User: The target is COX assembly mitochondrial protein from Cyclophyllidea.

Target sequence: MGNFLFKSDTLDFAVLPSEKIEGPLGLGFPDDDRLNNVEKETLIPALCMQHVRRNHCAKEWGELAECSKKWHWASVALCRKMFDDSMNCSKKILSDPEFQEEMRKRYLELRATYRSTGIEPKY

Starting binder: MTEEEFKKSVEIFLEELRKLKEKIKKINNKEEIKEVLNDLYFHLAIVKLQRKAGGEINEEVADILEKEALKELKKIFEELFEIKENL

Folding the sequences together gives this model.
């Protein structure tokens, strides 16, 4: 779980395979609780990391961002502590089984909303 | 930030990357691999944060520095395959 190459902050449901799309809008059934490999390996981890950065470890990631603004490219020499603090906080939350299950449920709710409305929900 | 300040900050990044490249040449065990990977991941996180700050010049610099850091990551993975073969 050491993915530190930051992806986009958006969750793009359009990357899901489109074969055999059924359901009320042809986007899949809203109540389906099955997860494919793209959802398990890419989409849910992205949601998890975004949630951690914004909620559980916001102070630590915010301090890194502020340090990076101050020192620009020299941040690599001056902001290591803030990076280490951010990663340590994030690893702790990401490894919690209760958090993992909560994020799985939240993902399925977001997907159900998308499949029911055709509108990508904010998250 | 002045042009001089920007250029100096890039020079500091390059010097830290040079030090990391020297560490990679001297990797001798699994603990050193882990340390170097953490250092590379930190460099790449800074690239992303600076790219997010914007500006055409920042984007060009970010592209160059990301490419250099990824080259070093590739070398580490190649060494990992070699270590596995020797087990």
């Amino acid at each position: 779980m050491g993915n530190f190459l930051f992806k986009s902050d958006t969750l793009d449901f359009a990357v899901l395979p489109s074969e055999k799309i059924e359901g009320p809008l042809g986007l899949g059934f809203p109540d389906d609780d099955r997860l494919n490999n793209v959802e398990k390996e890419t989409l849910i981890p992205a949601l998890c990391m975004q949630h951690v950065r914004r909620n559980h470890c916001a102070k630590e990631w915010g301090e890194l961002a502020e340090c990076s603004k101050k020192w620009h490219w020299a941040s690599v020499a001056l902001c290591r502590k803030m990076f280490d603090d951010s990663m340590n906080c994030s690893k702790k939350i990401l490894s919690d089984p209760e958090f993992q299950e909560e994020m799985r449920k939240r993902y399925l709710e977001l997907r159900a909303t998308y499949r029911s409305t055709g509108i990508e929900p904010k998250y | 930030m002045t042009e001089e300040e920007f250029k100096k900050s890039v020079e500091i990044f390059l010097e830290e990357l040079r030090k990391l490249k020297e560490k990679i040449k001297k990797i001798n065990n699994k603990e050193e691999i882990k340390e170097v990977l953490n250092d590379l991941y930190f460099h790449l996180a800074i690239v992303k944060l600076q790219r997010k700050a914007g500006g055409e010049i920042n984007e060009e610099v970010a592209d160059i520095l990301e490419k250099e850091a990824l080259k070093e990551l590739k070398k580490i993975f190649e060494e990992l395959f070699e270590i596995k073969e020797n087990l």

Reply: Every structure and outcome here is computed with a structural model, so the effects are plausible but unconfirmed by measurement.

User: The first step edits the binder from H to S at position 43 and L to A at position 49. What happens?

Reply: The result scores far below the starting design. Binder H43 rests on target V76, and binder L49 on target L64 and S68, while the shorter replacements only graze V76 and S68. Lost packing is the likely cost, though neither edit is tested alone.

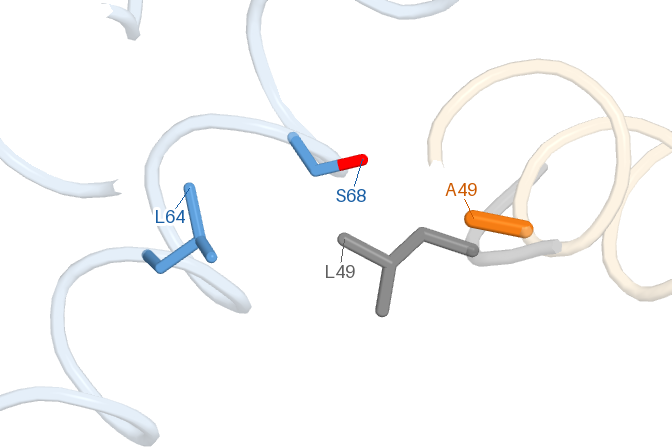
L to A at position 49 beside target L64 and S68, with the old side chain gray, the new one orange and target residues blue. Throughout, dashed lines are the polar contacts of just the one model drawn; the text counts only contacts that most of the models share.

User: What about F to W at position 13, F to Y at position 42 and I to P at position 46?

Reply: These are predicted to weaken binding relative to the start. The binder shifts, its Y42 trading target V76 and C79 for a hydrogen bond to D84, and its P46 leaving target S75 and V76 for W73. Proline lacks a backbone hydrogen bond donor and may distort the binder's second helix.

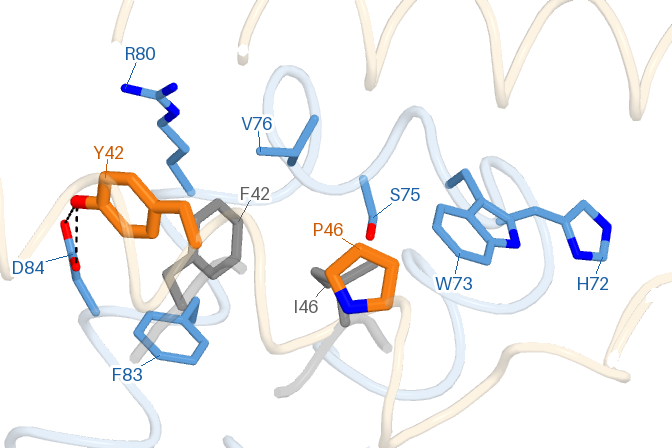
F to Y at position 42 and I to P at position 46, with target W73, S75, V76 and D84.

User: And F to M at position 6, D to M at position 39 and L to K at position 49?

Reply: That scores about level with the start, which stays. Binder M6 still touches target W73, and binder K49 still reaches target S68. The salt bridge to target R80 passes from binder D39 to E35, which may compensate.

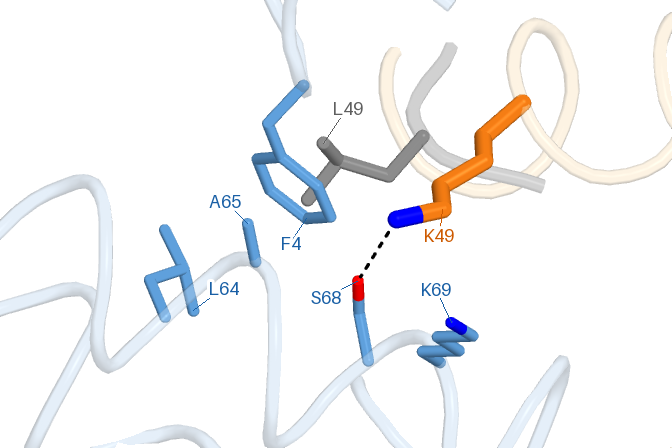
L to K at position 49, near target F4, L64 and S68.

User: How about D to E at position 39, F to Y at position 42 and L to Y at position 44?

Reply: They are expected to hurt badly. Binder E39 keeps the salt bridge, and both tyrosines add hydrogen bonds to the target backbone. However, binder N58 and V61 lose target W73, and binder K48 loses its bond to target F6. These contacts don't explain so large a drop.

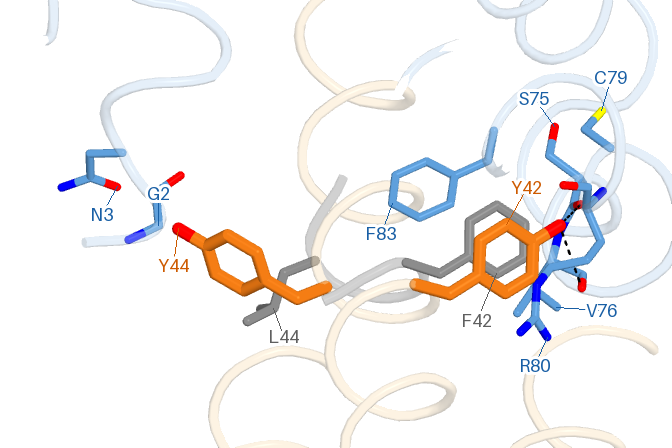
F to Y at position 42 and L to Y at position 44, with target G2, N3, V76 and R80.

User: What comes of F to D at position 13 with A to S at position 62?

Reply: This pair is far inferior to the start by the score. Binder F13 and A62 both lie against target W73, and neither replacement holds that contact. Charged or polar groups probably make a poorer cover for the broad, mostly nonpolar tryptophan ring.

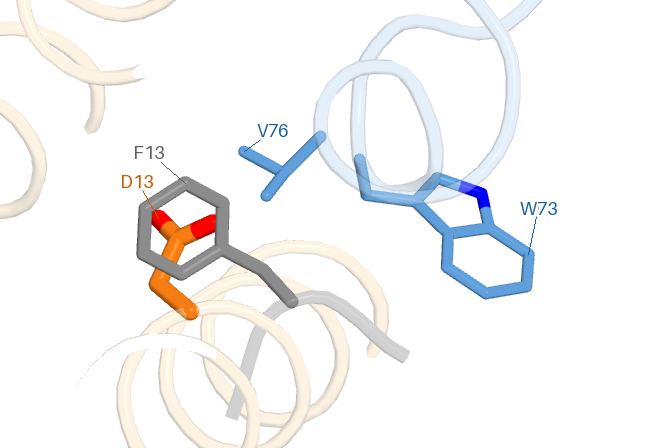
F to D at position 13, beside target W73 and V76.

User: And F to Y at position 13 with L to R at position 44?

Reply: Predicted binding is essentially unchanged, and neither edit is kept. Like phenylalanine, binder Y13 offers an aromatic ring to target W73 and V76. Binder position 44 has no stable contact before or after.

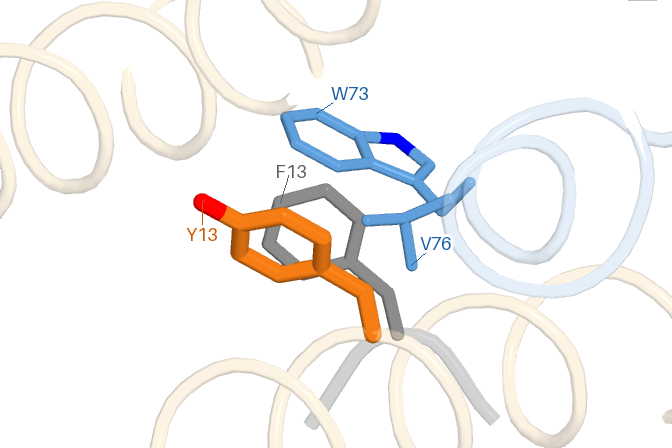
F to Y at position 13, beside target W73 and V76.

User: What about I to Q at position 46 and N to F at position 58?

Reply: These are predicted to impair binding severely. Originally, binder I46 sits against target S75 and V76, and binder N58, in a loop, hydrogen bonds to target W73. The edited binder cannot be placed reliably, so its contacts are unknown.

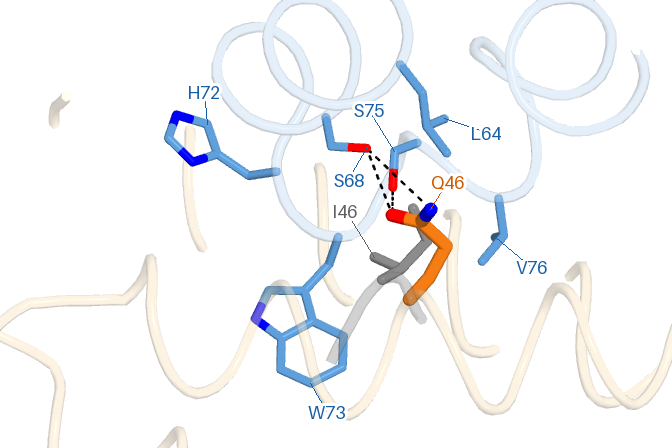
I to Q at position 46, with target W73, S75 and V76.

User: Suppose the step is I to F at position 12 and F to L at position 42.

Reply: It scores much like the start, which remains the best design so far. Binder F12 keeps target A74 and adds A77. Binder L42 loses target C79 but still meets V76, R80 and F83, suggesting that a ring is not essential there.

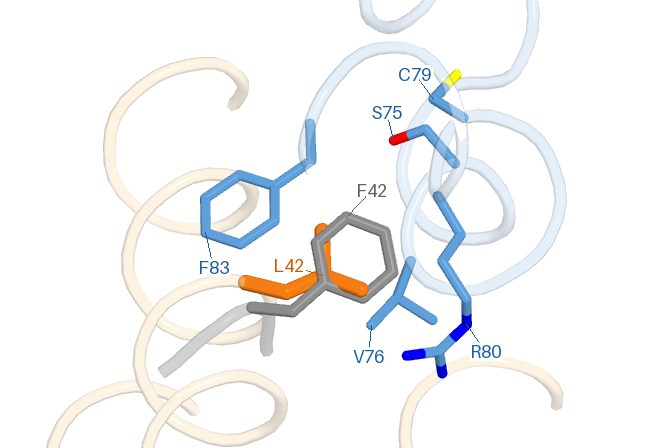
F to L at position 42, among target V76, C79, R80 and F83.

User: How does F to Y at position 42 fare with K to I at position 52?

Reply: It scores below the start. Binder Y42 adds hydrogen bonds to the backbone of target S75, V76 and R80, while binder I52 merely brushes target F6. All three designs with Y42 fall behind, hinting that its hydroxyl is costly to accommodate, although other edits always accompany it.

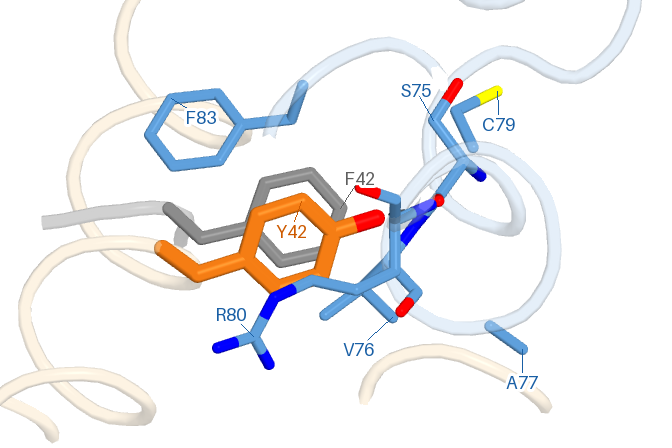
F to Y at position 42, among target S75, V76, R80 and F83.

User: And A to K at position 45 with I to A at position 46?

Reply: Together they are predicted to weaken binding greatly. Binder K45 gives up target F6 and F83 for a glancing touch on W61, binder A46 only skims target S75, V76 and their neighbors, and the binder shifts. Lysine may be too long for its site, and alanine too small.

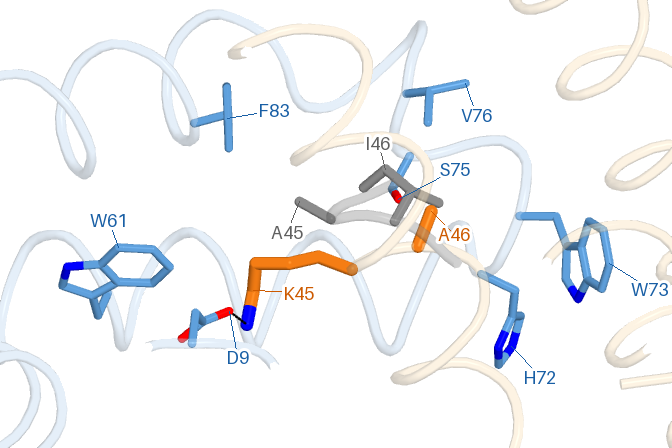
A to K at position 45 and I to A at position 46, with target W61, S75, V76 and F83.

User: What about F to Y at position 6 and A to T at position 45?

Reply: These are predicted to improve binding, and both carry forward into the best design so far. Binder Y6, in the first helix, stays against target W73 and adds a hydrogen bond to it, while binder N58 loses its own. Binder T45 keeps target F83 but not F6, and binder Y41 gains target F83 and M87. Either edit could be responsible.

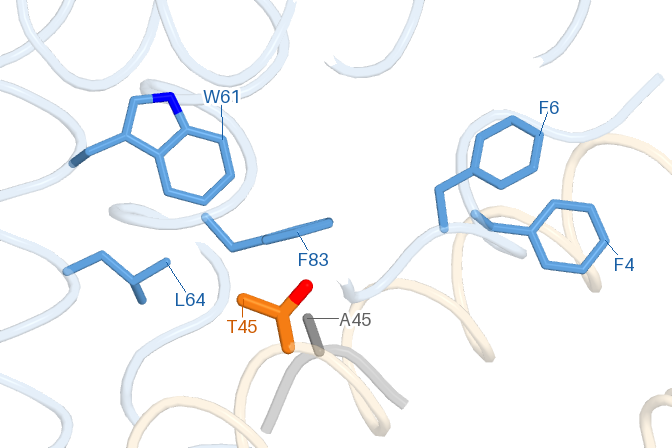
A to T at position 45, near target F6 and F83.

User: From there, what do L to Q at position 44 and K to E at position 48 do?

Reply: They are expected to make little difference and are not kept. Binder position 44 still has no lasting contact. Binder K48 forms a salt bridge with target D9 but sits near the positive R53, whereas binder E48 touches target L5. Losing both an attraction and a repulsion may even out.

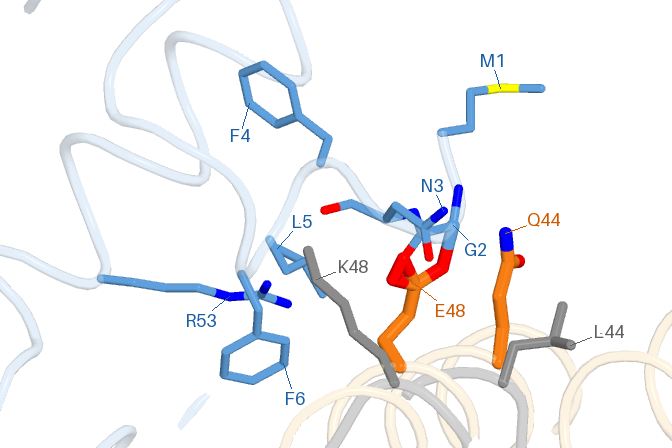
L to Q at position 44 and K to E at position 48, with target L5, F6 and R53.

User: How about S to A at position 9, F to S at position 42 and L to F at position 49?

Reply: That scores far below the best design so far. Binder A9 and F49 retain their positions' partners, but binder S42 loses target V76, C79 and R80, keeping only F83. Binder Y41 also leaves target F83 and M87. Thinner packing along this target helix may contribute.

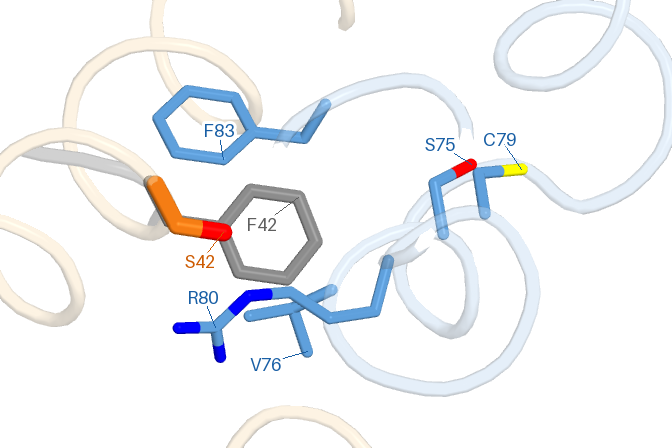
F to S at position 42, among target V76, C79, R80 and F83.

User: And S to D at position 9, D to E at position 39 and A to E at position 62?

Reply: A large weakening of binding is predicted. Binder D9 stays against target W73 and A74, but binder positions 61, 62 and 65 all lose that tryptophan, and binder E39 forms no salt bridge with target R80. Acidic groups around the ring plausibly disrupt its nonpolar surroundings.

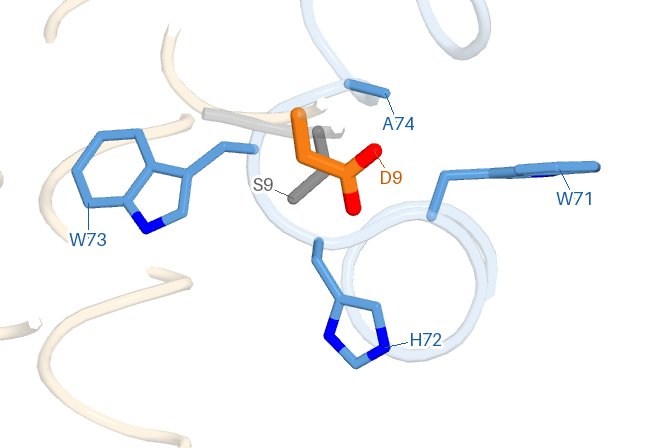
S to D at position 9, beside target W73 and A74.

User: What follows from M to H at position 1 and F to N at position 42?

Reply: The score hardly moves, so the design stays as it is. Binder H1 has a looser hold on target H72. Binder N42 retains target R80 and F83 and hydrogen bonds to the backbone of V76, perhaps making up for the missing ring in a way serine does not.

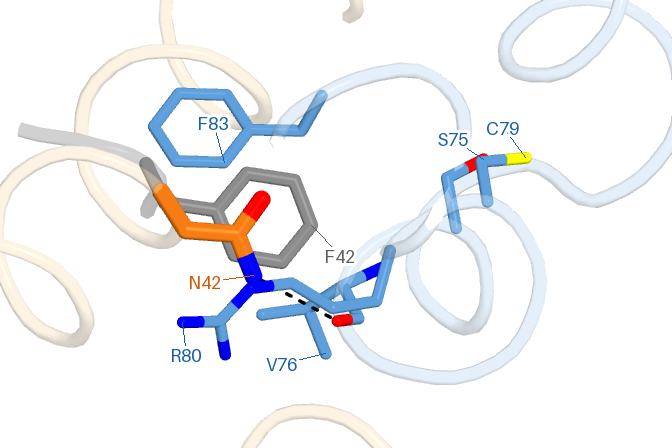
F to N at position 42, among target V76, R80 and F83.

User: What about L to E at position 37, N to Y at position 38 and L to Q at position 44?

Reply: This step is predicted to strengthen binding, and all three edits join the best design so far. Where binder N38 only grazes the target, Y38 lies across target M1, R80, F83, D84 and M87 and hydrogen bonds to D84. From previously unengaged positions, binder E37 reaches target L5, and binder Q44 bonds to the backbone of target F4 and F6. The broader interface probably helps, though Q44 brings no gain when paired earlier with E48.

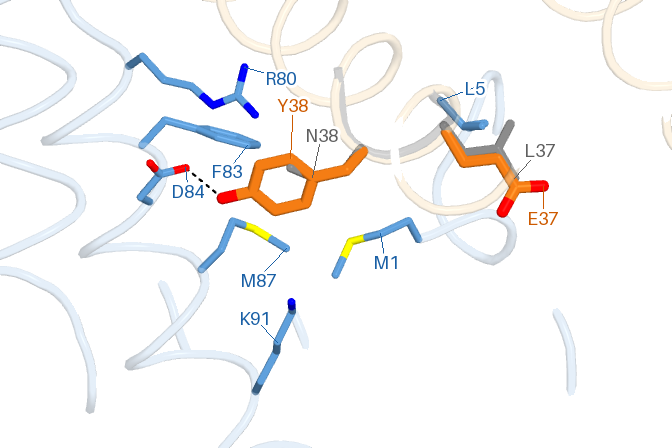
L to E at position 37 and N to Y at position 38, with target M1, L5, F83, D84 and M87.

User: And M to N at position 1, H to F at position 43 and Q to S at position 50?

Reply: By the score it is roughly a tie, and none is kept. Binder N1 lets go of target H72, while binder F43 keeps target V76. Binder S50 loses the hydrogen bonds to target S68 but holds the backbone of H72, so the former seem dispensable here.

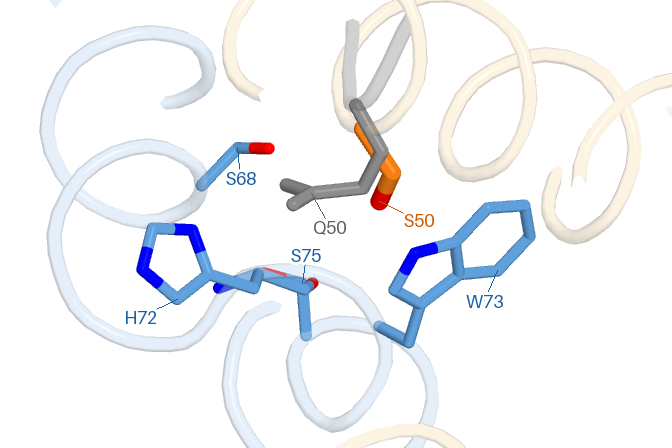
Q to S at position 50, near target S68, H72 and W73.

User: How about Y to N at position 38, Q to L at position 44 and L to F at position 65?

Reply: These are expected to hurt. Binder N38 only skims the patch that tyrosine covers, with no hydrogen bond to target D84. Binder L44 touches target L5 and F6 but has no polar group to bond their backbone, and binder F65 stays on target W73. This supports the value of binder Y38 and Q44 without separating them.

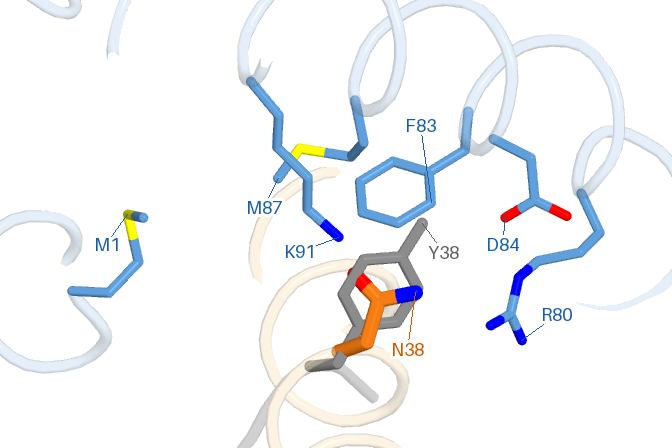
Y to N at position 38, near target R80, F83, D84 and M87.

User: What about Y to F at position 6 and I to P at position 46?

Reply: The pair scores far below the best design so far. Without the hydroxyl, binder F6 cannot hydrogen bond to target W73, and binder S9 also loses its bonds to the target backbone. Binder P46 meets target W73 and V76 instead of S75, and again may strain the helix.

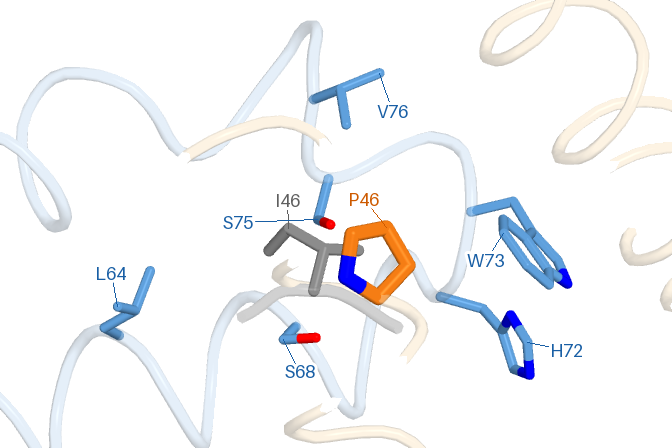
I to P at position 46, with target W73, S75 and V76.

User: Which design is best overall, and what does this target want?

Reply: The best carries Y6, E37, Y38, Q44 and T45, and scores far above the start, with a confidently predicted interface.

Its sequence is: MTEEEYKKSVEIFLEELRKLKEKIKKINNKEEIKEVEYDLYFHQTIVKLQRKAGGEINEEVADILEKEALKELKKIFEELFEIKENL

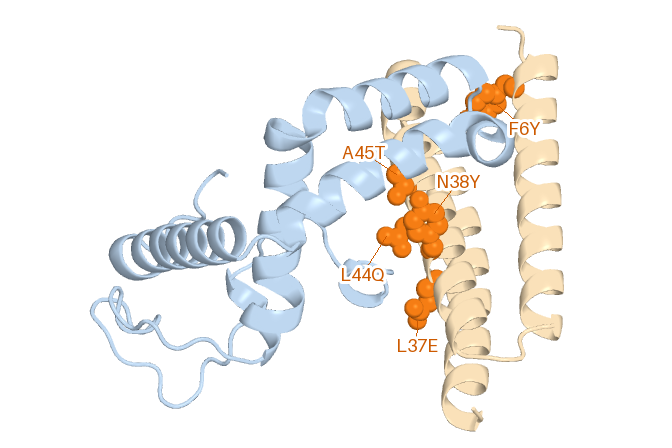
The whole final complex, with the target pale blue, the binder pale orange and side chains that differ from the start as orange spheres.

The predictions favor a mostly nonpolar cradle for target W73, with binder Y6 supplying a hydrogen bond, phenylalanine or tyrosine at position 13, and small, uncharged S9 and A62. On the binder's second helix, they favor I46 against target S75 and phenylalanine at position 42 against target V76, R80 and F83, with leucine or asparagine tolerated at 42. They also favor a compact T45 and a broad Y38 by target F83, and binder E37 and Q44 reaching the target's N-terminal stretch, the glutamine through hydrogen bonds to its backbone.

They disfavor acidic residues around target W73 and, in the binder, proline, alanine or glutamine at position 46, tyrosine or serine at 42, lysine at 45, and shrinking 43 and 49 together. Because every step combines edits, each of these preferences is an inference.